The starting design was a 94-residue minibinder directed at a bacterial PIN domain nuclease, a component of a toxin-antitoxin system.

Target sequence: MNLLLDTHIALWAIGDNPNLPQKAKELIMDPDNSVYFSSVSTWEVMMKHDAPHTNLSLTASEFVEYCEEAGYFQLNMNNKHVVAASRLDTSEAENHGHKDPFDRLLLAQAKAENYSFLTHDSKIEWYNEKCVIKV

Starting binder sequence: SLNIGGYSTVVLLKILLSMLKYMKKYVPDKEAVEEVQKLIREGKPVSPDLLYSLVGQVDNEKAREFYRKILDGIVAGESAKKILERIEKFAKEN

Computed backbone of the complex, before any changes:
Amino acid sequence: MNLLLDTHIALWAIGDNPNLPQKAKELIMDPDNSVYFSSVSTWEVMMKHDAPHTNLSLTASEFVEYCEEAGYFQLNMNNKHVVAASRLDTSEAENHGHKDPFDRLLLAQAKAENYSFLTHDSKIEWYNEKCVIKV
Amino acid sequence: SLNIGGYSTVVLLKILLSMLKYMKKYVPDKEAVEEVQKLIREGKPVSPDLLYSLVGQVDNEKAREFYRKILDGIVAGESAKKILERIEKFAKEN
């Protein structure tokens, strides 16, 4: 199975954070699963590092290094992924005030590549996509 | 992290499970392996000497050499990417 990590899952996995759900641990450590992190998540880390209120000490460069050292494969964003994001049904998410462009892009990448999207965030279910694995 | 080689828990467990998967019938004692995995999950220290002792009991010289090479990489703190690639290459050659 090809797993695309959302940004929080990736951060928890590389940081040995106790918030990483047990189901996520089991999926990531499974030798039959290939684990991917996206350049979209790298951008989100950069934004959180630069933002004074999030207090994220990790740099974008360190995030890439730690993910690669962990054996996670890069998934670069391309136009196919952006076009797929434009085709998602965002109406339910928008009705609830959900405007996270990182979540939308990450989900679209997973759908376009036929990967499973690993997330802890139940708000992703508003997109009604079969590729989501809620952990 | 207190794990050997400085790995996160999930990363160390992936290395160990991958190593065991590709070695097929030449695996260390199941109960001892499960105890090591439990210690890692609990964040407790695992002695490198214990790991070398367990793999040294495997009844096959080629398997023992493979396991020792992987453990050497873990103790040296090599990236999990490099270790996992080494495991996959060995599996293809054997």
């Amino acid at each position: 199975m090809n797993l695309l990590l959302d940004t929080h899952i990736a951060l928890w996995a590389i940081g040995d954070n106790p918030n990483l759900p047990q189901k996520a641990k089991e999926l990531i450590m499974d030798p039959d699963n290939s684990v991917y992190f996206s350049s979209v998540s790298t951008w989100e880390v950069m934004m959180k590092h630069d933002a004074p209120h999030t207090n994220l000490s990790l740099t974008a460069s360190e995030f890439v290094e730690y993910c690669e050292e962990a054996g996670y494969f890069q998934l670069n964003m391309n136009n196919k992924h952006v076009v797929a994001a434009s085709r998602l049904d965002t109406s339910e998410a928008e009705n609830h005030g959900h405007k996270d462009p990182f979540d939308r892009l990450l989900l679209a990448q997973a759908k376009a590549e036929n990967y499973s999207f690993l997330t802890h965030d139940s708000k992703i279910e508003w997109y009604n996509e079969k590729c989501v694995i809620k952990v | 992290s207190l794990n050997i080689g400085g790995y996160s828990t999930v990363v160390l467990l992936k290395i160990l499970l991958s190593m065991l998967k590709y070695m097929k019938k030449y695996v260390p004692d199941k109960e001892a392996v499960e105890e090591v995995q439990k210690l890692i999950r609990e964040g407790k220290p695992v002695s490198p000497d214990l790991l070398y002792s367990l793999v040294g009991q495997v009844d096959n010289e080629k398997a023992r050499e493979f396991y020792r090479k992987i453990l050497d990489g873990i103790v040296a703190g090599e990236s999990a990417k490099k270790i996992l690639e080494r495991i996959e290459k060995f599996a293809k050659e054997n």

All structures and binding outcomes described here were computed, and none was tested by experiment.

The binder's first helix lay across the target, with Val10 against target Ala13, Lys25, Ile28 and Met29. Binder Lys14 hydrogen-bonded to the target backbone at Ile28, Asp30 and Asn33, and binder Lys21 formed a salt bridge with target Asp32. At the start of helix 5, binder Ala80 and Lys81 made backbone hydrogen bonds with target Glu69.

## Variant 1

By the model's reckoning, the Ser8→Pro variant was a far stronger binder than the starting design. In the loop before helix 1, serine had hydrogen-bonded to the backbone of target Ala13 and touched Asp16. Proline gave up that bond and rested against target Ile14 and Asp16. Its ring may have added nonpolar contact and stiffened the loop, at least in this sequence. This variant became the parent.

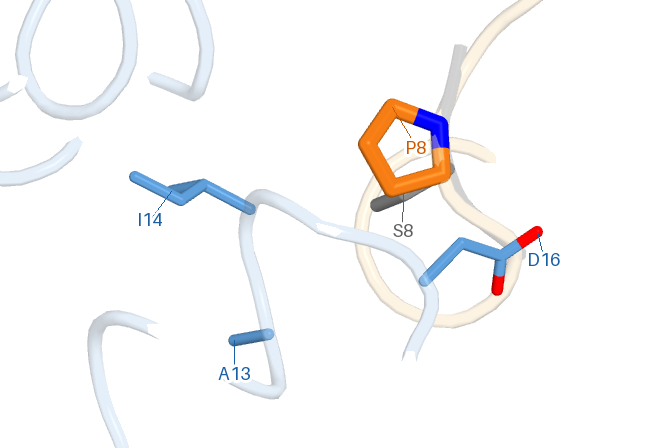
Ser8→Pro beside target Ala13, Ile14 and Asp16, with the old side chain gray, the new one orange and target residues blue. Dashes in these pictures mark polar contacts in a single prediction; some don't hold up in repeat predictions, and the text doesn't count them.

## Variant 2

Together, Pro8→Lys, Thr9→Asn, Val10→Met and Lys81→Ile seemed to diminish predicted affinity sharply. No reliable binding pose emerged. The replaced residues had met target Asp16, the nonpolar patch around Ile28, and Glu69, so the damage could have arisen at several sites.

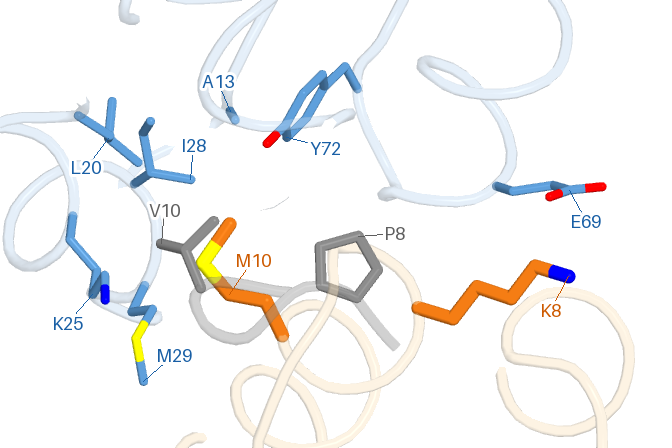
Val10→Met and Pro8→Lys, with target residues including Ala13, Leu20, Ile28 and Met29.

## Variant 3

With Tyr7→Val, Leu13→Gln, Lys21→Tyr and Leu84→Val, the modeled interaction was severely undermined. Tyr21 still touched target Pro31, but a hydrogen bond replaced the salt bridge to Asp32. Gln13 kept the contact with target Met29, while positions 7 and 84 lost marginal contacts. Losing the charge pair plausibly contributed, though it was not tested alone.

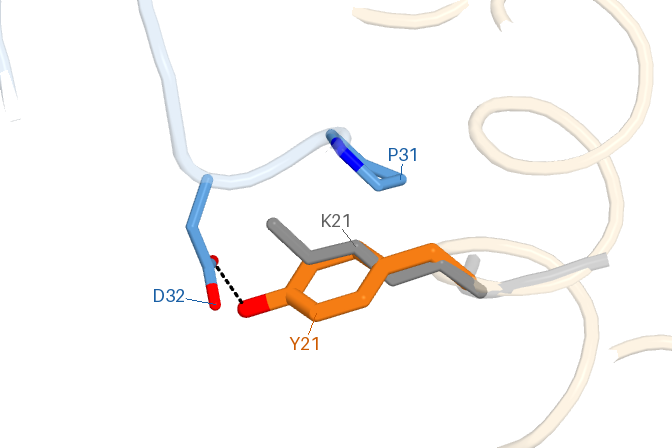
Lys21→Tyr beside target Pro31 and Asp32.

## Variant 4

In terms of predicted binding, combining Pro8→Ser, Lys44→Glu, Arg86→Lys and Ile87→Leu was neither a gain nor a loss, and the parent was kept. Ser8 recovered its original contacts, the other three positions had no steady contact with the target, and binder Leu17 parted from target Met29. The contacts did not explain why removing proline cost so little here; its benefit may have depended on the surrounding sequence.

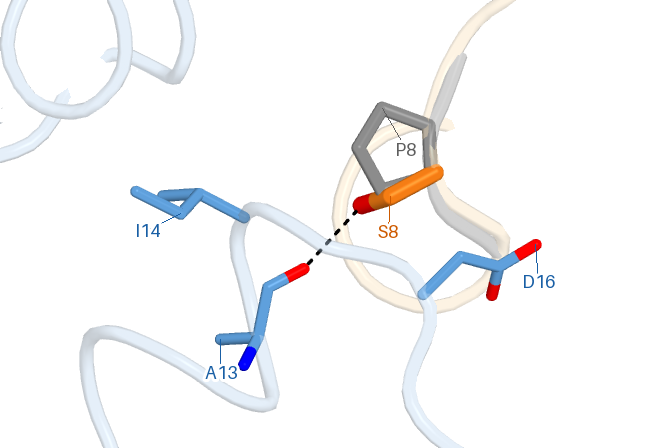
Pro8→Ser beside target Ala13, Ile14 and Asp16.

## Variant 5

Modeling suggested that, upon Pro8→Ile, Lys14→Arg, Leu17→Phe and Lys21→Glu, the binder lost much of its affinity. It could not be placed with confidence. In the parent's pose, Glu21 would have faced the like charge of target Asp32, and Phe17 might have crowded target Met29 and Pro31, where leucine had rested.

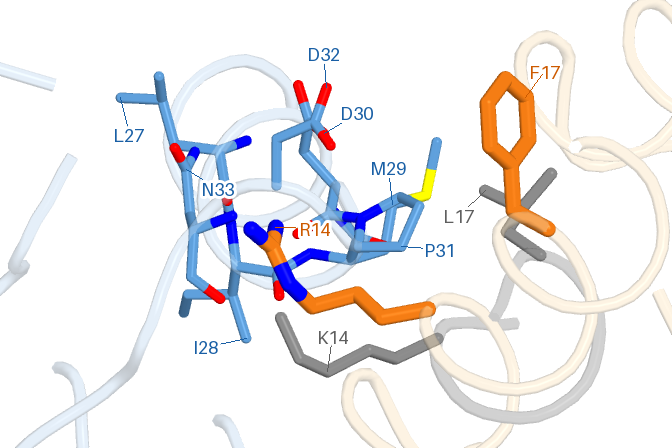
Lys14→Arg and Leu17→Phe, laid onto the parent's pose, beside target Leu27 through Asn33.

## Variant 6

The variant carrying Val10→Leu, Ser79→Gln, Ala80→Val and Leu84→Tyr was, by the model's reckoning, a far weaker binder than the parent. Leu10 kept most of valine's contacts, but positions 79, 80 and 81 all lost their hydrogen bonds to target Glu69, and Pro8 left target Ile14 and Asp16. The larger side chains may have prevented the binder from seating closely.

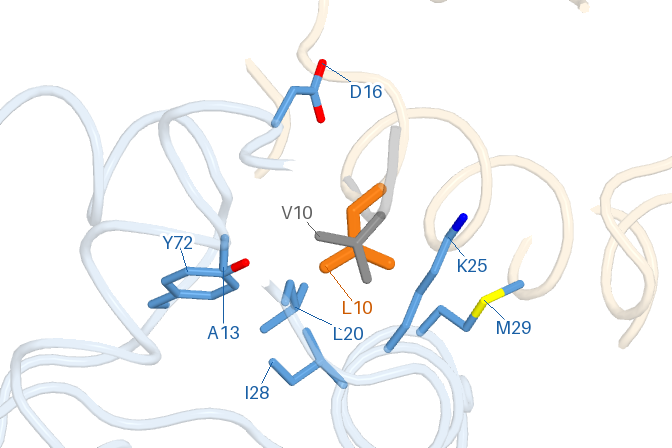
Val10→Leu among target residues including Ala13, Lys25, Ile28 and Met29.

## Variant 7

Val10→Glu alone seemed to diminish computed affinity greatly. Valine had nestled among target Ala13, Leu20, Lys25, Ile28 and Met29. Glutamate kept only Ala13 and Leu20 and came close to the negative charge of target Asp16. The backbone bond from binder Lys81 to target Glu69 also disappeared. A carboxylate is costly to strip of water, and this largely nonpolar patch probably offered little in return.

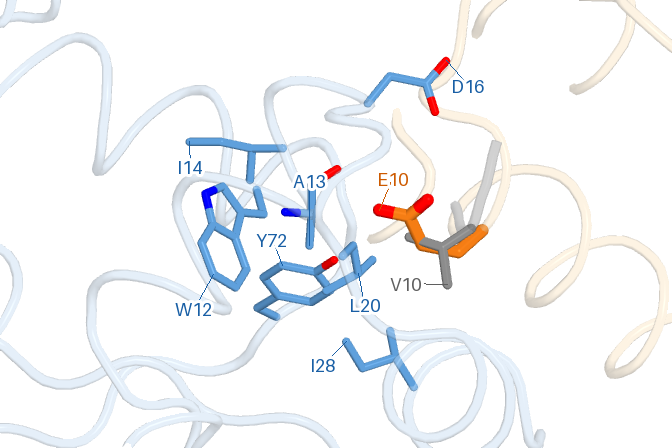
Val10→Glu among target residues including Ala13, Asp16, Leu20 and Ile28.

## Variant 8

Due to Thr9→Arg, Val10→Tyr, Lys14→His and Ser79→Arg, the predicted interaction was badly undermined. Without a dependable pose, the cause remained uncertain. Tyrosine may have been too large for valine's site, and histidine too short to reach the target backbone as lysine had.

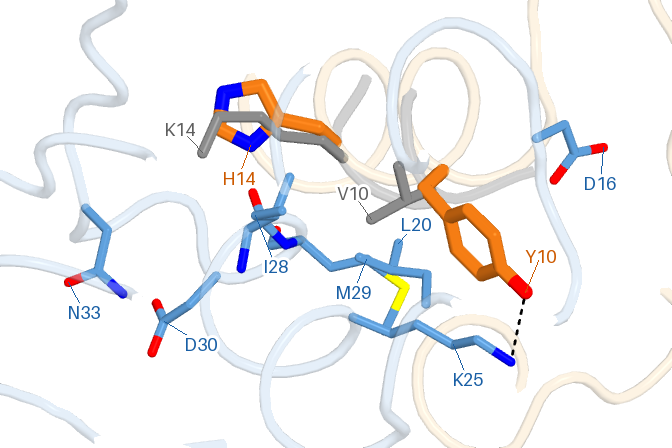
Val10→Tyr and Lys14→His, with target residues including Leu20, Ile28, Asp30 and Asn33.

## Variant 9

For modeled binding, the set Pro8→Ile, Val10→Ala, Leu13→Ala and Arg41→Met was a large step backward from the parent. The model found no convincing placement. Binder Val10, Leu13 and Arg41 had all touched target Met29 in the parent, and the two alanines may have left that surface poorly covered.

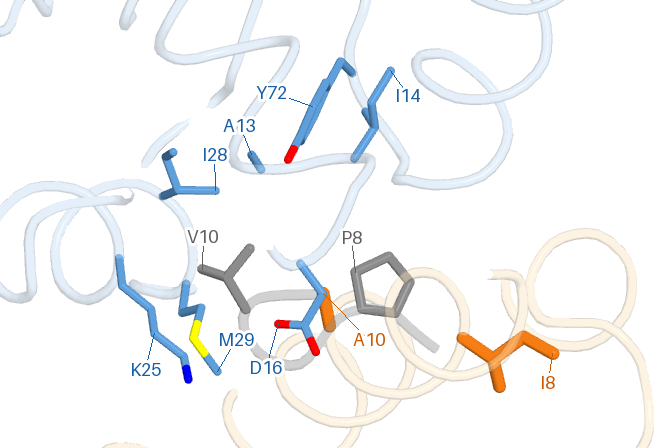
Val10→Ala and Pro8→Ile, with target residues including Ala13, Ile14, Ile28 and Met29.

## Variant 10

Modeling suggested that, upon Leu13→Gln, Lys14→Arg, Ser18→Thr and Ile40→Val, the binder gained affinity. On helix 1, Gln13 still lay against target Met29, and Arg14 kept lysine's hydrogen bonds to the backbone of target Ile28, Asp30 and Asn33. Thr18 only grazed target Pro31, Val40 made no steady contact, and Val10 lost touch with target Met29.

Arginine's broad guanidinium group may have suited the cluster of carbonyls, but the contacts did not account for the gain, and no substitution was isolated. Gln13 and Arg14 had each appeared in a poor variant, showing how little a combined result says about its parts. All four substitutions were carried into the new parent.

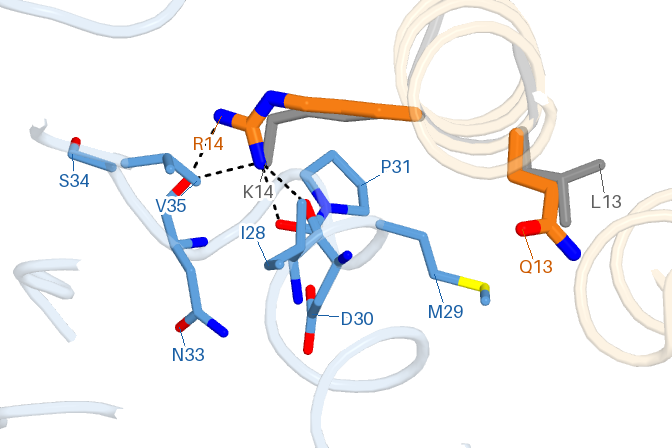
Lys14→Arg and Leu13→Gln, with target residues including Ile28, Met29, Asp30 and Asn33.

## Variant 11

By the model's reckoning, the Thr9→Ile variant was about as good a binder as the parent, which was kept. At the start of helix 1, isoleucine lost threonine's side-chain hydrogen bond to target Asp16 but preserved the backbone one. The hydroxyl therefore appeared dispensable.

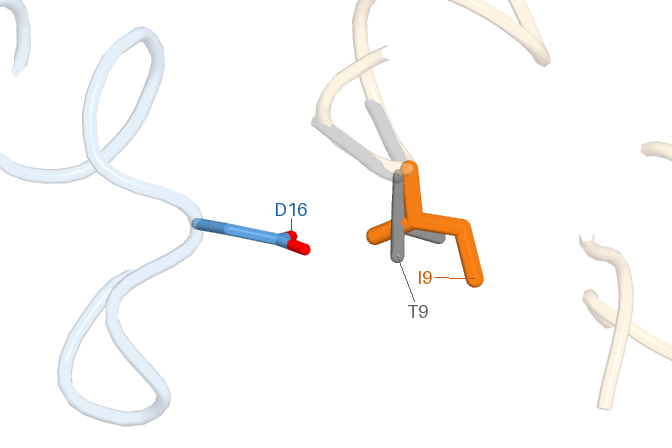
Thr9→Ile beside target Asp16.

## Variant 12

Pro8→His seemed to diminish predicted affinity. Histidine still touched target Asp16 and exchanged proline's packing against Ile14 for a hydrogen bond to its backbone, while binder Thr9 lost its side-chain bond to Asp16. Since that bond had appeared dispensable, the loss of proline's fit or rigidity was the likelier cause.

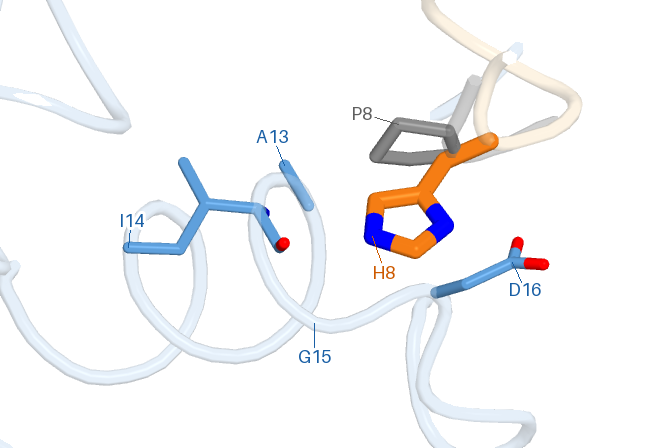
Pro8→His beside target Ala13, Ile14, Gly15 and Asp16.

## Variant 13

With Pro8→Leu, Val10→Ala, Leu17→Met and Ala80→Glu, the computed interaction was greatly weakened, and no trustworthy pose remained. Alanine may again have underfilled valine's site, while Glu80 would have brought a negative charge near target Glu69.

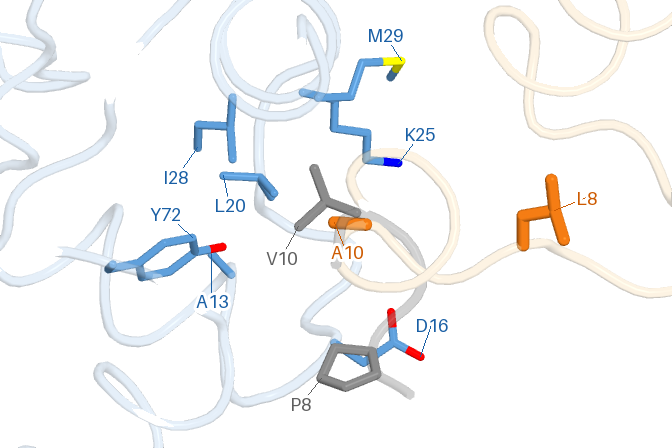
Val10→Ala and Pro8→Leu, laid onto the parent's pose, with target residues including Ala13, Asp16 and Ile28.

## Variant 14

In terms of predicted binding, Arg41→Val, Ala80→Leu, Lys81→Thr and Leu84→Gly together were a major step backward. Val41 and Leu80 kept their predecessors' contacts. Thr81 hydrogen-bonded to the backbone of target Glu68 but lost lysine's packing and its backbone bond to Glu69, and binder Ser79 also released Glu69. Removing a positive charge beside two glutamates may have hurt, and glycine may have loosened helix 5.

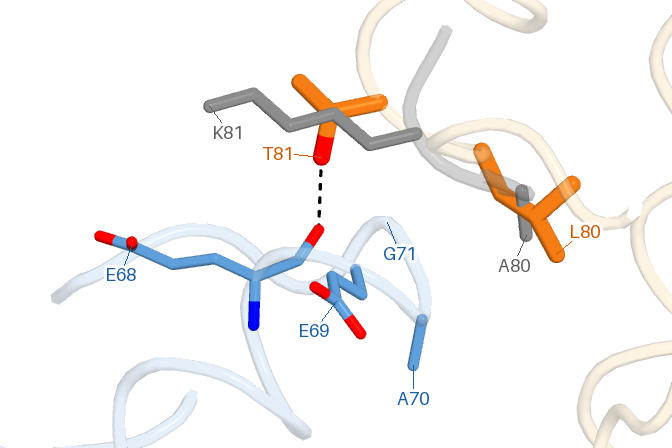
Lys81→Thr and Ala80→Leu beside target Glu68, Glu69, Ala70 and Gly71.

## Variant 15

Modeling suggested that, upon Ser79→Thr, the binder retained its affinity. In the loop before helix 5, threonine leaned against target Glu69 where serine had hydrogen-bonded, so either contact apparently served. The substitution was not carried forward.

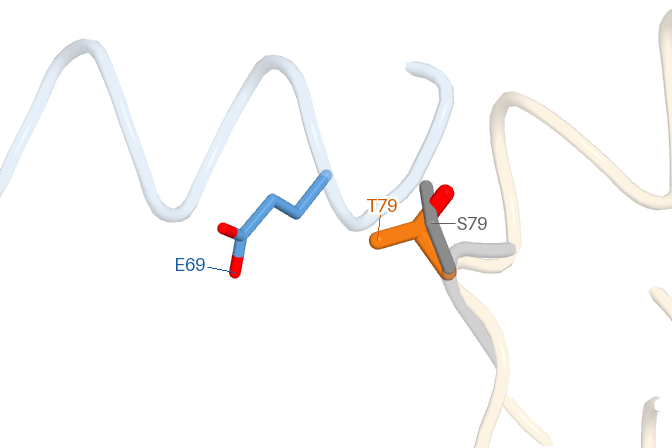
Ser79→Thr beside target Glu69.

## Variant 16

The Leu84→Phe variant was predicted to bind about as well as the parent. Leucine, on helix 5, had only brushed target Ala70 and Gly71, whereas phenylalanine settled against Gly71. Meanwhile, binder Lys81 lost its packing against target Glu68 and Glu69, and binder Ser79 traded its hydrogen bond for simple contact. These changes may have offset one another, and the parent was kept.

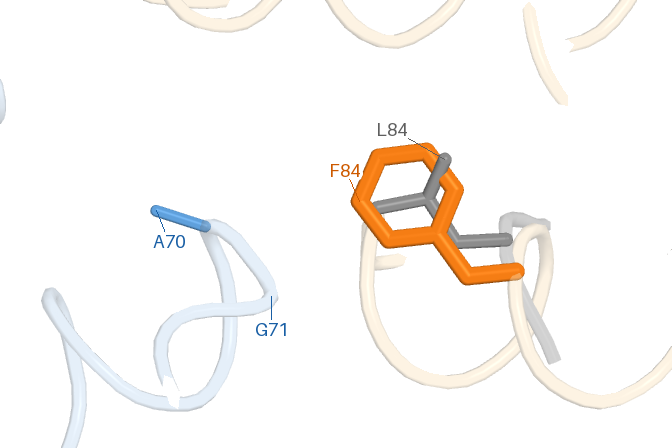
Leu84→Phe beside target Ala70 and Gly71.

## The final design

The best design was variant 10, which carried Ser8→Pro, Leu13→Gln, Lys14→Arg, Ser18→Thr and Ile40→Val. It was predicted to bind far better than the starting design, with a confidently modeled interface.

Final binder sequence: SLNIGGYPTVVLQRILLTMLKYMKKYVPDKEAVEEVQKLVREGKPVSPDLLYSLVGQVDNEKAREFYRKILDGIVAGESAKKILERIEKFAKEN

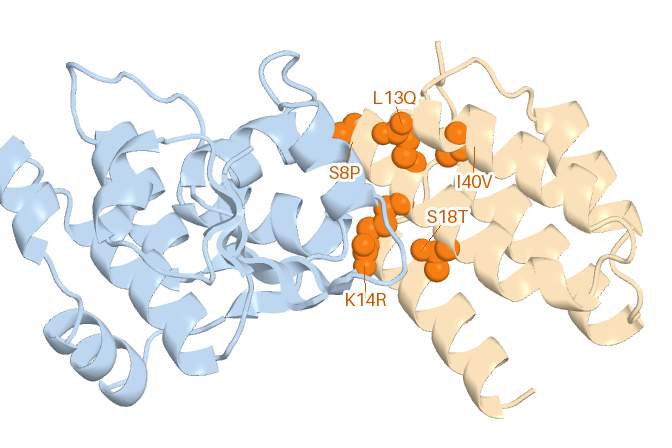
The final complex, with the target pale blue, the binder pale orange and side chains that differ from the start as orange spheres.

The predictions favored a compact nonpolar side chain at binder position 10, facing target Ala13, Leu20 and Ile28. Glutamate there was damaging by itself, and every combination that replaced the valine fared poorly. Proline was favored at position 8, although serine matched it in one combination. Further along helix 1, the better designs had arginine or lysine at 14 to reach the target backbone, leucine at 17 against target Met29 and Pro31, and lysine at 21 opposite target Asp32. On helix 5, they kept a small Ala80 and a positive Lys81, both with backbone bonds to target Glu69.

Positions 9, 79 and 84 each tolerated the single substitution tried. The predictions argued most directly against negative charge at position 10 and histidine at 8. Less certainly, since the evidence came from combinations, they disfavored resizing Val10, placing acidic residues opposite target Asp32 or Glu69, and disturbing the backbone bonds at the start of helix 5.